# Reshaping a minibinder for an HPr family protein

Our target is an HPr family phosphocarrier protein from Clostridia.

Target sequence: MMKMRVKLSSPEDIRKFVEIASRYKQDMELMLGRYVVDAKSILGILSLDLSKPLDLVVSDYVDGLESDMSSFLAA

Starting minibinder: SLRLIKREEYPAGIVLEKWFDDDSGHYFFFVLREDTDEIISNGLLSDEELAELKDFLDNIPYADDPPKAIREKVAEIRRRRAQ

Structure prediction before any mutation:
Amino acid sequence: MMKMRVKLSSPEDIRKFVEIASRYKQDMELMLGRYVVDAKSILGILSLDLSKPLDLVVSDYVDGLESDMSSFLAA
Amino acid sequence: SLRLIKREEYPAGIVLEKWFDDDSGHYFFFVLREDTDEIISNGLLSDEELAELKDFLDNIPYADDPPKAIREKVAEIRRRRAQ
Repeated sequence: MMKMRVKLSSPEDIRKFVEIASRYKQDMELMLGRYVVDAKSILGILSLDLSKPLDLVVSDYVDGLESDMSSFLAA
Repeated sequence: SLRLIKREEYPAGIVLEKWFDDDSGHYFFFVLREDTDEIISNGLLSDEELAELKDFLDNIPYADDPPKAIREKVAEIRRRRAQ
């Protein structure tokens, strides 16, 4: 399992994030409190309160994912 | 893909953007800070609900914390939809 905190700071970030996530076959979820959505679904992501940082959770280790997501990483 | 349809500026450095998601066929709004494009609030509202939000944004000078006031207003509008 792999987890990182991300902040999608603009509509453009959303588009880039989904494009990157969609390149990998592993299941990926974005979590905000009790809300869980498919990280590869624009419609799902847009249902979250994007003013807050989110947890990206991947069921397996993905080499290179953290690097690809580096511009979205939050503290 | 997600496409910008309209961008409107409001007092207190606030921007409202309307975007369209070609894949789902839905329109989405974003309330952003003008200086950073940081998302204050986002979601889906009907045309009538969006008009109510725009009127609130035009009159925001009474708010001590505009981002907080905006988030509360959107939450109020959405609660009425659920009832």

Every structure and outcome here is a prediction, and none rests on a binding measurement.

## 1. Positions 28, 30 and 38

We begin with three binder substitutions: leucine in place of Phe28, tyrosine in place of Phe30 and aspartate in place of Glu38. This is a far poorer predicted binder, so the starting design remains the current lead.

Both phenylalanines sit on strand 3, Phe28 against target Leu43 and Leu46, and Phe30 against target Pro11, Ile14 and Leu46. Glu38, in a loop, only grazes the target. The candidate cannot be placed reliably. Disturbed hydrophobic packing is a plausible cause, but we cannot separate the three effects.

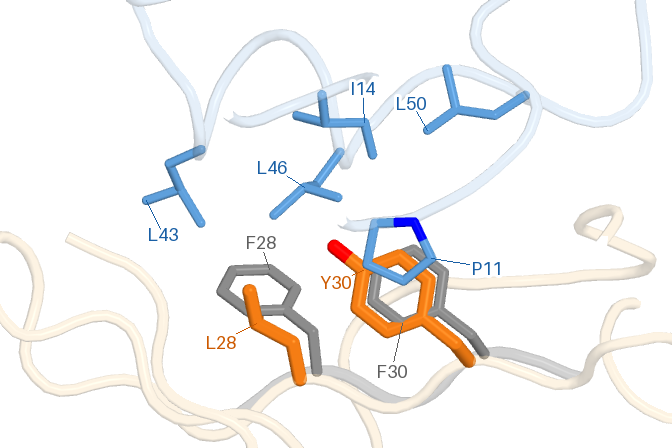
Leucine in place of Phe28 and tyrosine in place of Phe30, with old side chains gray, new ones orange, and target Pro11, Ile14, Leu43, Leu46 and Leu50 blue. Only one of the repeated predictions is pictured each time, with dashes for its possible hydrogen bonds; a bond that most other predictions lack is treated as absent in the text.

## 2. Positions 37, 41 and 68

Next come asparagine in place of Asp37, threonine in place of Ser41 and glutamate in place of Lys68. Predicted binding is about the same, and we keep none. Loop position 37 brushes target Ser9 and Ser10 either way, while the other two make no lasting contact.

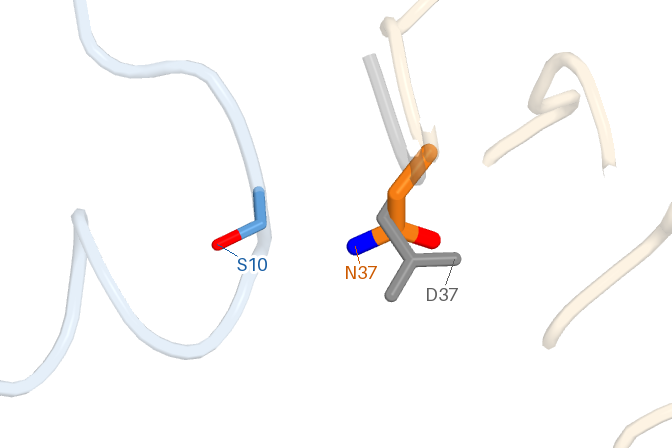
Asparagine in place of Asp37, beside target Ser10.

## 3. Position 28

With methionine in place of Phe28, the candidate is less likely to bind, by the model, and is set aside.

The ring reaches both Leu43 and Leu46 on a target helix, whereas methionine holds only Leu46. Binder Leu44 picks up target Leu43, apparently without making up the loss. Hydrophobicity alone seems insufficient here: a broad ring may bridge the two leucines better than a flexible chain.

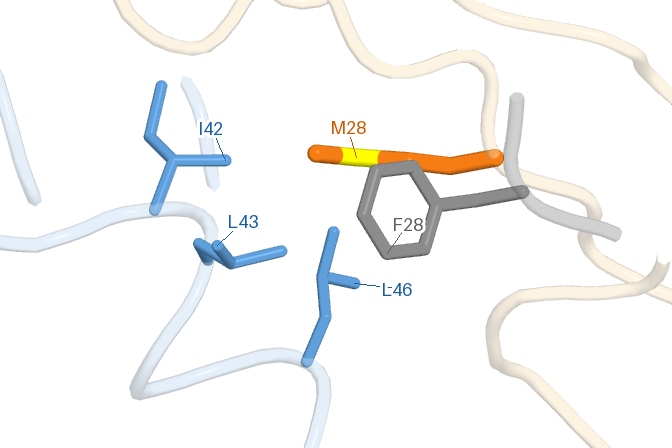
Methionine in place of Phe28, with target Ile42, Leu43 and Leu46.

## 4. Position 37

Asparagine in place of Asp37, now alone, leaves the prediction essentially unchanged, and the current lead stays. Both side chains skim target Ser9 and Ser10, so the negative charge seems to matter little.

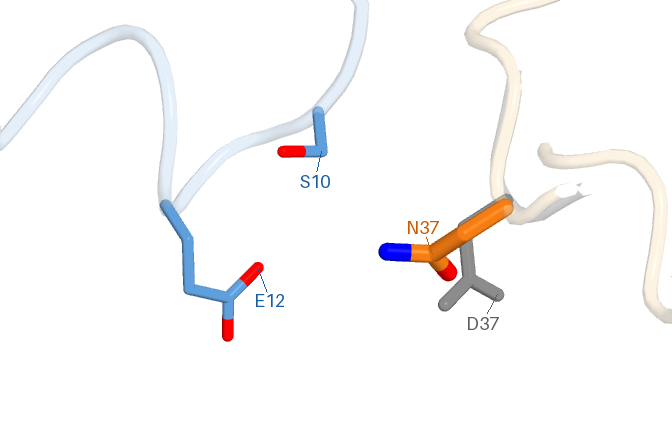
Asparagine in place of Asp37, with target Ser10 and Glu12.

## 5. Position 39

Tryptophan in place of Ile39 gives a poorer predicted binder, so isoleucine stays.

From its loop, isoleucine rests against target Ser9, Ser10 and Leu50. Tryptophan keeps these, adds target Pro11 and Ile14, and hydrogen-bonds to the Ser9 backbone. Notice that the interface grows while the outcome worsens. The large ring may fit awkwardly, but the contacts do not explain the loss.

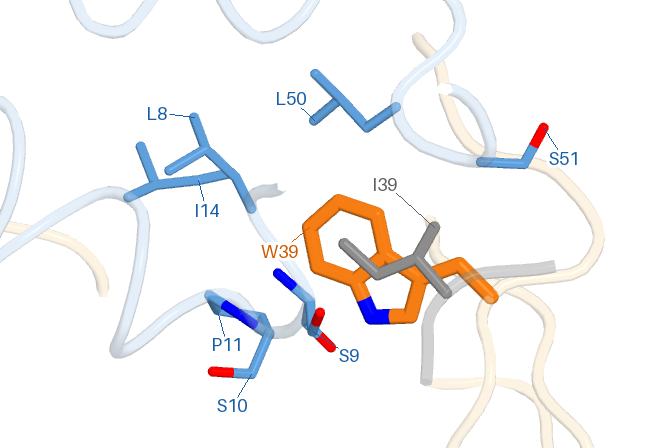
Tryptophan in place of Ile39, among target residues including Ser9, Ser10, Pro11, Ile14 and Leu50.

## 6. Position 17

On strand 2, glutamine in place of Glu17 makes little predicted difference and is not kept. Charged or neutral, this side chain only just reaches target Pro11.

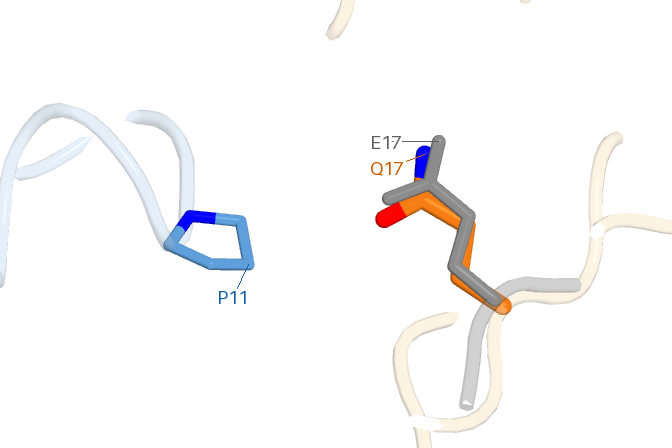
Glutamine in place of Glu17, near target Pro11.

## 7. Position 44

Glutamate in place of Leu44 gives a better predicted binder, which becomes the current lead.

Neither version of this loop residue touches the target consistently, so contacts offer no explanation. Glutamate generally suits a water-exposed position better than leucine, though that is only a possible reason here.

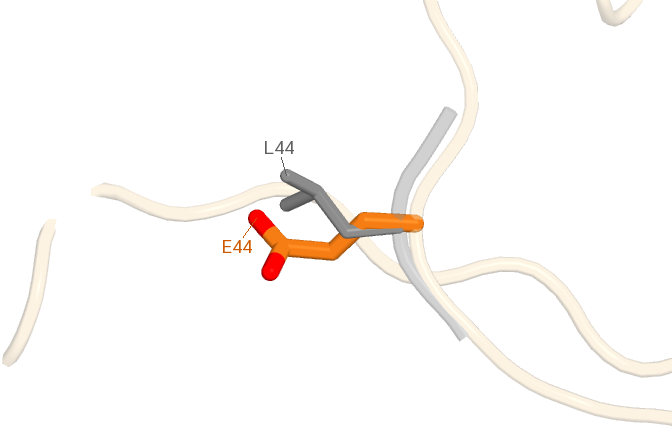
Glutamate in place of Leu44, with no target residue close enough to draw.

## 8. Positions 17, 37 and 39

Now take serine in place of Glu17, asparagine in place of Asp37 and glycine in place of Ile39. The model finds this candidate less likely to bind, and we drop it.

Glycine has no side chain, and isoleucine's packing against target Ser9, Ser10 and Leu50 gives way to glancing contacts. Position 17 loses its light touch on target Pro11. There are gains too: Asn37 makes a backbone hydrogen bond with target Ser9, and binder Leu2 and Leu32 meet target Pro11 and Ser10, respectively. The missing isoleucine may outweigh these, but glycine is not tested alone.

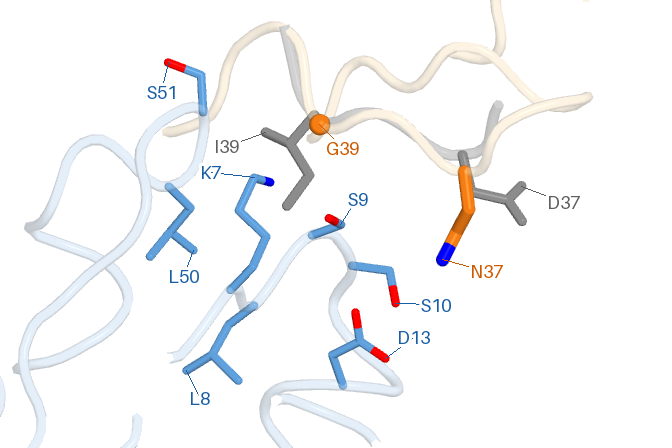
Glycine in place of Ile39 and asparagine in place of Asp37, with target residues including Lys7, Ser9, Ser10, Leu50 and Ser51.

## 9. Positions 2, 19 and 37

This candidate carries valine in place of Leu2, phenylalanine in place of Trp19 and serine in place of Asp37. It is a much poorer predicted binder, and the current lead stands.

On strand 1, Leu2 lies against target Ile14 and Ile42, while the shorter valine scarcely reaches Ile42. On strand 2, Trp19 covers target Pro11, a contact phenylalanine does not sustain. Position 37 stays peripheral. Binder Leu32 gains target Pro11, and binder Asn42 bonds to the backbone of target Leu46. Lost hydrophobic reach could explain the decline, though no single substitution can be blamed.

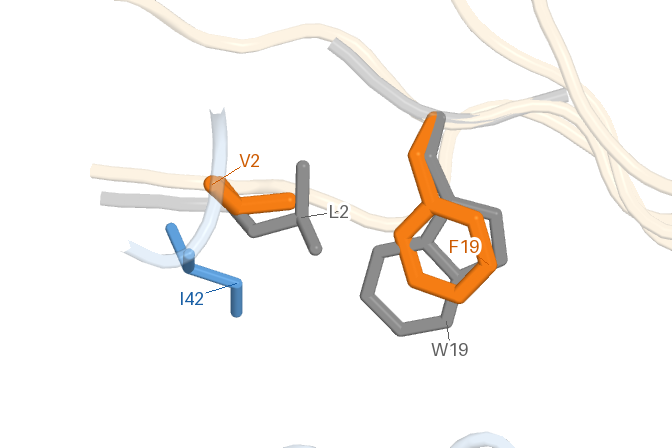
Valine in place of Leu2 and phenylalanine in place of Trp19, with target Ile42 and the old binder laid onto the new pose.

## 10. Position 42

Leucine in place of Asn42 makes binding far less likely, by the model, and is not carried forward.

From strand 4, asparagine hydrogen-bonds to the backbone of target Leu48 and Leu50 and leans on Leu50. With leucine, no dependable binding arrangement emerges. We might infer that a bulky, branched nonpolar group fits badly against this stretch of polar backbone.

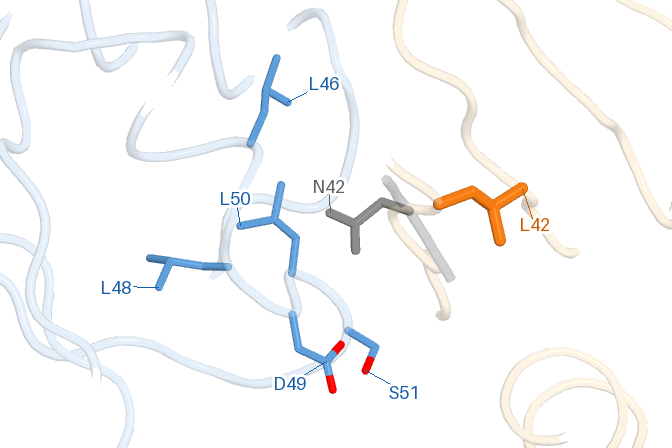
Leucine in place of Asn42, laid onto the earlier design's pose near target Leu46, Leu48, Asp49, Leu50 and Ser51.

## 11. Position 30

Methionine in place of Phe30 yields a poorer predicted binder, and we retain phenylalanine.

The ring spans target Pro11, Ile14 and Leu46, but methionine keeps only Pro11. Binder Asn42 adds a hydrogen bond to the backbone of target Leu46, which seems not to compensate. As at position 28, a flat ring appears better suited to covering several hydrophobic neighbours.

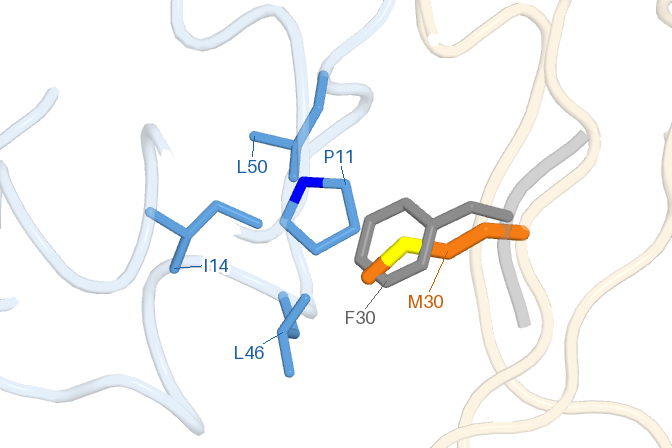
Methionine in place of Phe30, with target Pro11, Ile14, Leu46 and Leu50.

## 12. Position 32

With tyrosine in place of Leu32 on strand 3, predicted binding holds level, and leucine stays. A faint contact with target Ser9 disappears. Elsewhere, binder Leu2 gains target Pro11 while binder Ile39 loses target Ser10, perhaps an even trade.

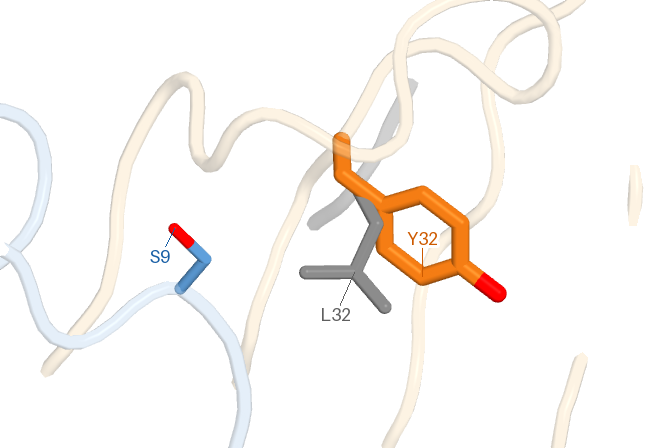
Tyrosine in place of Leu32, near target Ser9.

## 13. Position 15

Alanine in place of Val15 makes the candidate more likely to bind, by the model. It joins Glu44 in the current lead.

This strand 2 position has no persistent target contact before or after. The changes lie elsewhere: binder Asp21 now meets target Ile42, and binder Leu32 and Ile39 both settle against target Pro11. A smaller side chain may let the sheet sit more snugly.

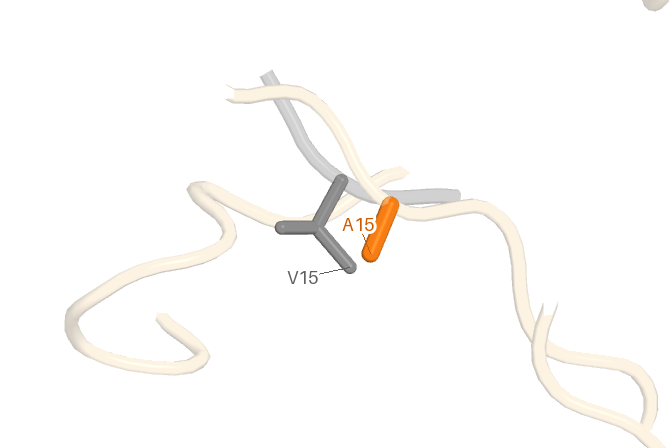
Alanine in place of Val15, with no target residue near enough to show.

## 14. Position 64

Glutamate in place of Asp64 gives a comparable predicted binder, so the current lead is unchanged. This loop position keeps its charge and still forms no stable target contact.

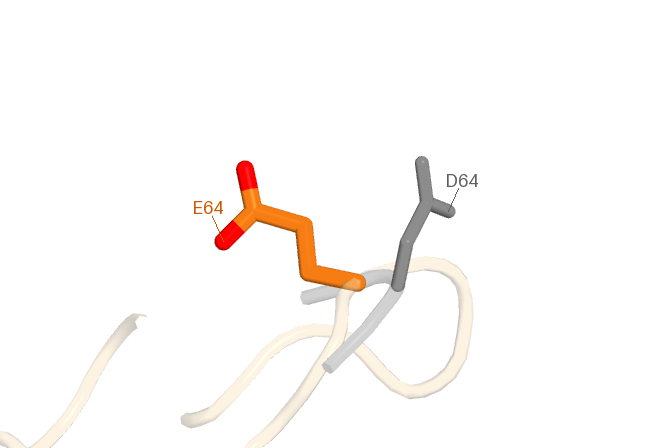
Glutamate in place of Asp64, with no target residue in drawing range.

## 15. Position 82

Asparagine in place of Ala82 hardly moves the prediction, and we leave it behind. Here on helix 2, neither residue engages the target steadily.

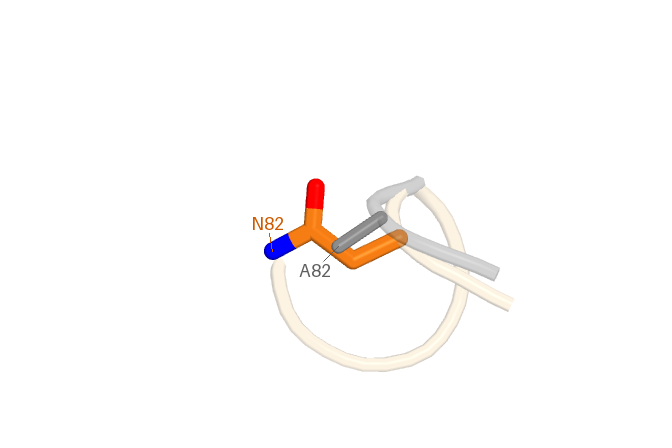
Asparagine in place of Ala82, with the target too distant to draw.

## 16. Position 41

Threonine in place of Ser41 is about as likely to bind, by the model, and is not adopted. Although it neighbours Asn42 on strand 4, this position makes no regular target contact, with or without the extra methyl group.

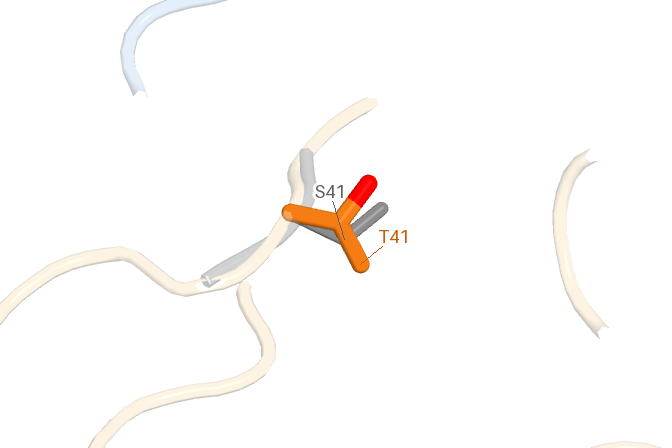
Threonine in place of Ser41, with no target residue close enough to appear.

## 17. Positions 37, 42 and 64

Here we have asparagine in place of Asp37, alanine in place of Asn42 and glutamate in place of Asp64. The result is a better predicted binder, and all three enter the current lead.

Ala42 gives up asparagine's hydrogen bonds to the backbone of target Leu46, Leu48 and Leu50, and nestles against Leu46 instead of Leu50. Position 37 still grazes the target, and position 64 stays uninvolved.

The surrounding interface shifts as well. Binder Leu2 trades a backbone hydrogen bond with target Arg15 for packing against it, and binder Phe28 gains target Ile42. At target Leu43, binder Glu44 takes over from Ser24 and His26.

Leucine and alanine both lack asparagine's amide, so their different fates suggest that size matters at position 42. The other two substitutions make little difference singly in earlier candidates, but alanine is never tested alone, so the gain belongs to the combination.

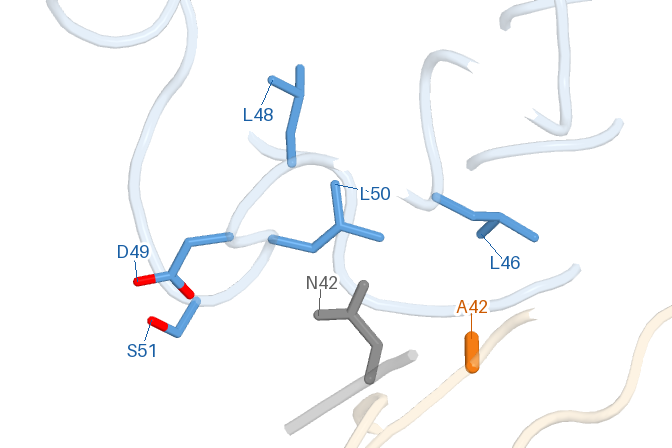
Alanine in place of Asn42, with target Leu46, Leu48, Asp49, Leu50 and Ser51.

## What this target wants from a binder

That last candidate is the best overall, and a far better predicted binder than the start. It carries Ala15, Asn37, Ala42, Glu44 and Glu64.

Final sequence: SLRLIKREEYPAGIALEKWFDDDSGHYFFFVLREDTNEIISAGELSDEELAELKDFLDNIPYAEDPPKAIREKVAEIRRRRAQ

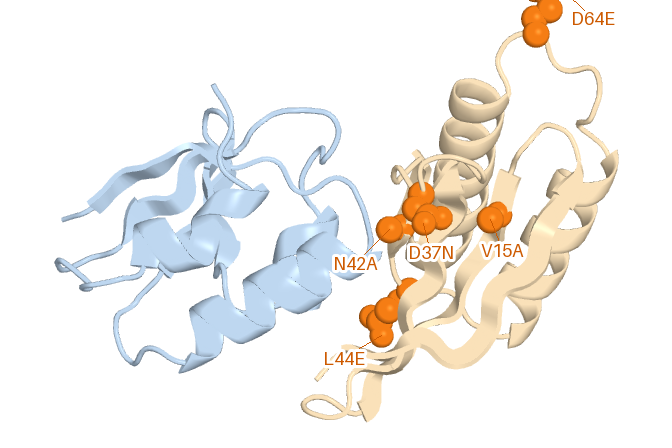
The final complex, with the target pale blue, the binder pale orange and side chains that differ from the start as orange spheres.

The predictions favor a largely hydrophobic sheet face laid against the target's helices. At its centre are two aromatic rings: Phe28 on target Ile42, Leu43 and Leu46, and Phe30 on target Pro11, Ile14 and Leu46. Methionine is a poorer choice at either.

Around them, the favored design keeps Leu2 against target Arg15 and Ile42, Asp21 against target Ile42, and Trp19 and Leu32 against target Pro11. Position 39 appears to suit a medium-sized hydrophobic residue: isoleucine lies along target Ser9 to Pro11, with a backbone-to-backbone hydrogen bond to Ser9.

The predictions also favor alanine at 15, a compact side chain at 42 and glutamate at 44, which ends up against target Leu43. Conservative substitutions at 17, 37, 41 and 64 matter little on their own. What they argue against is giving up the central rings, shrinking positions 2 and 19 together, and adding bulk with tryptophan at 39 or leucine at 42.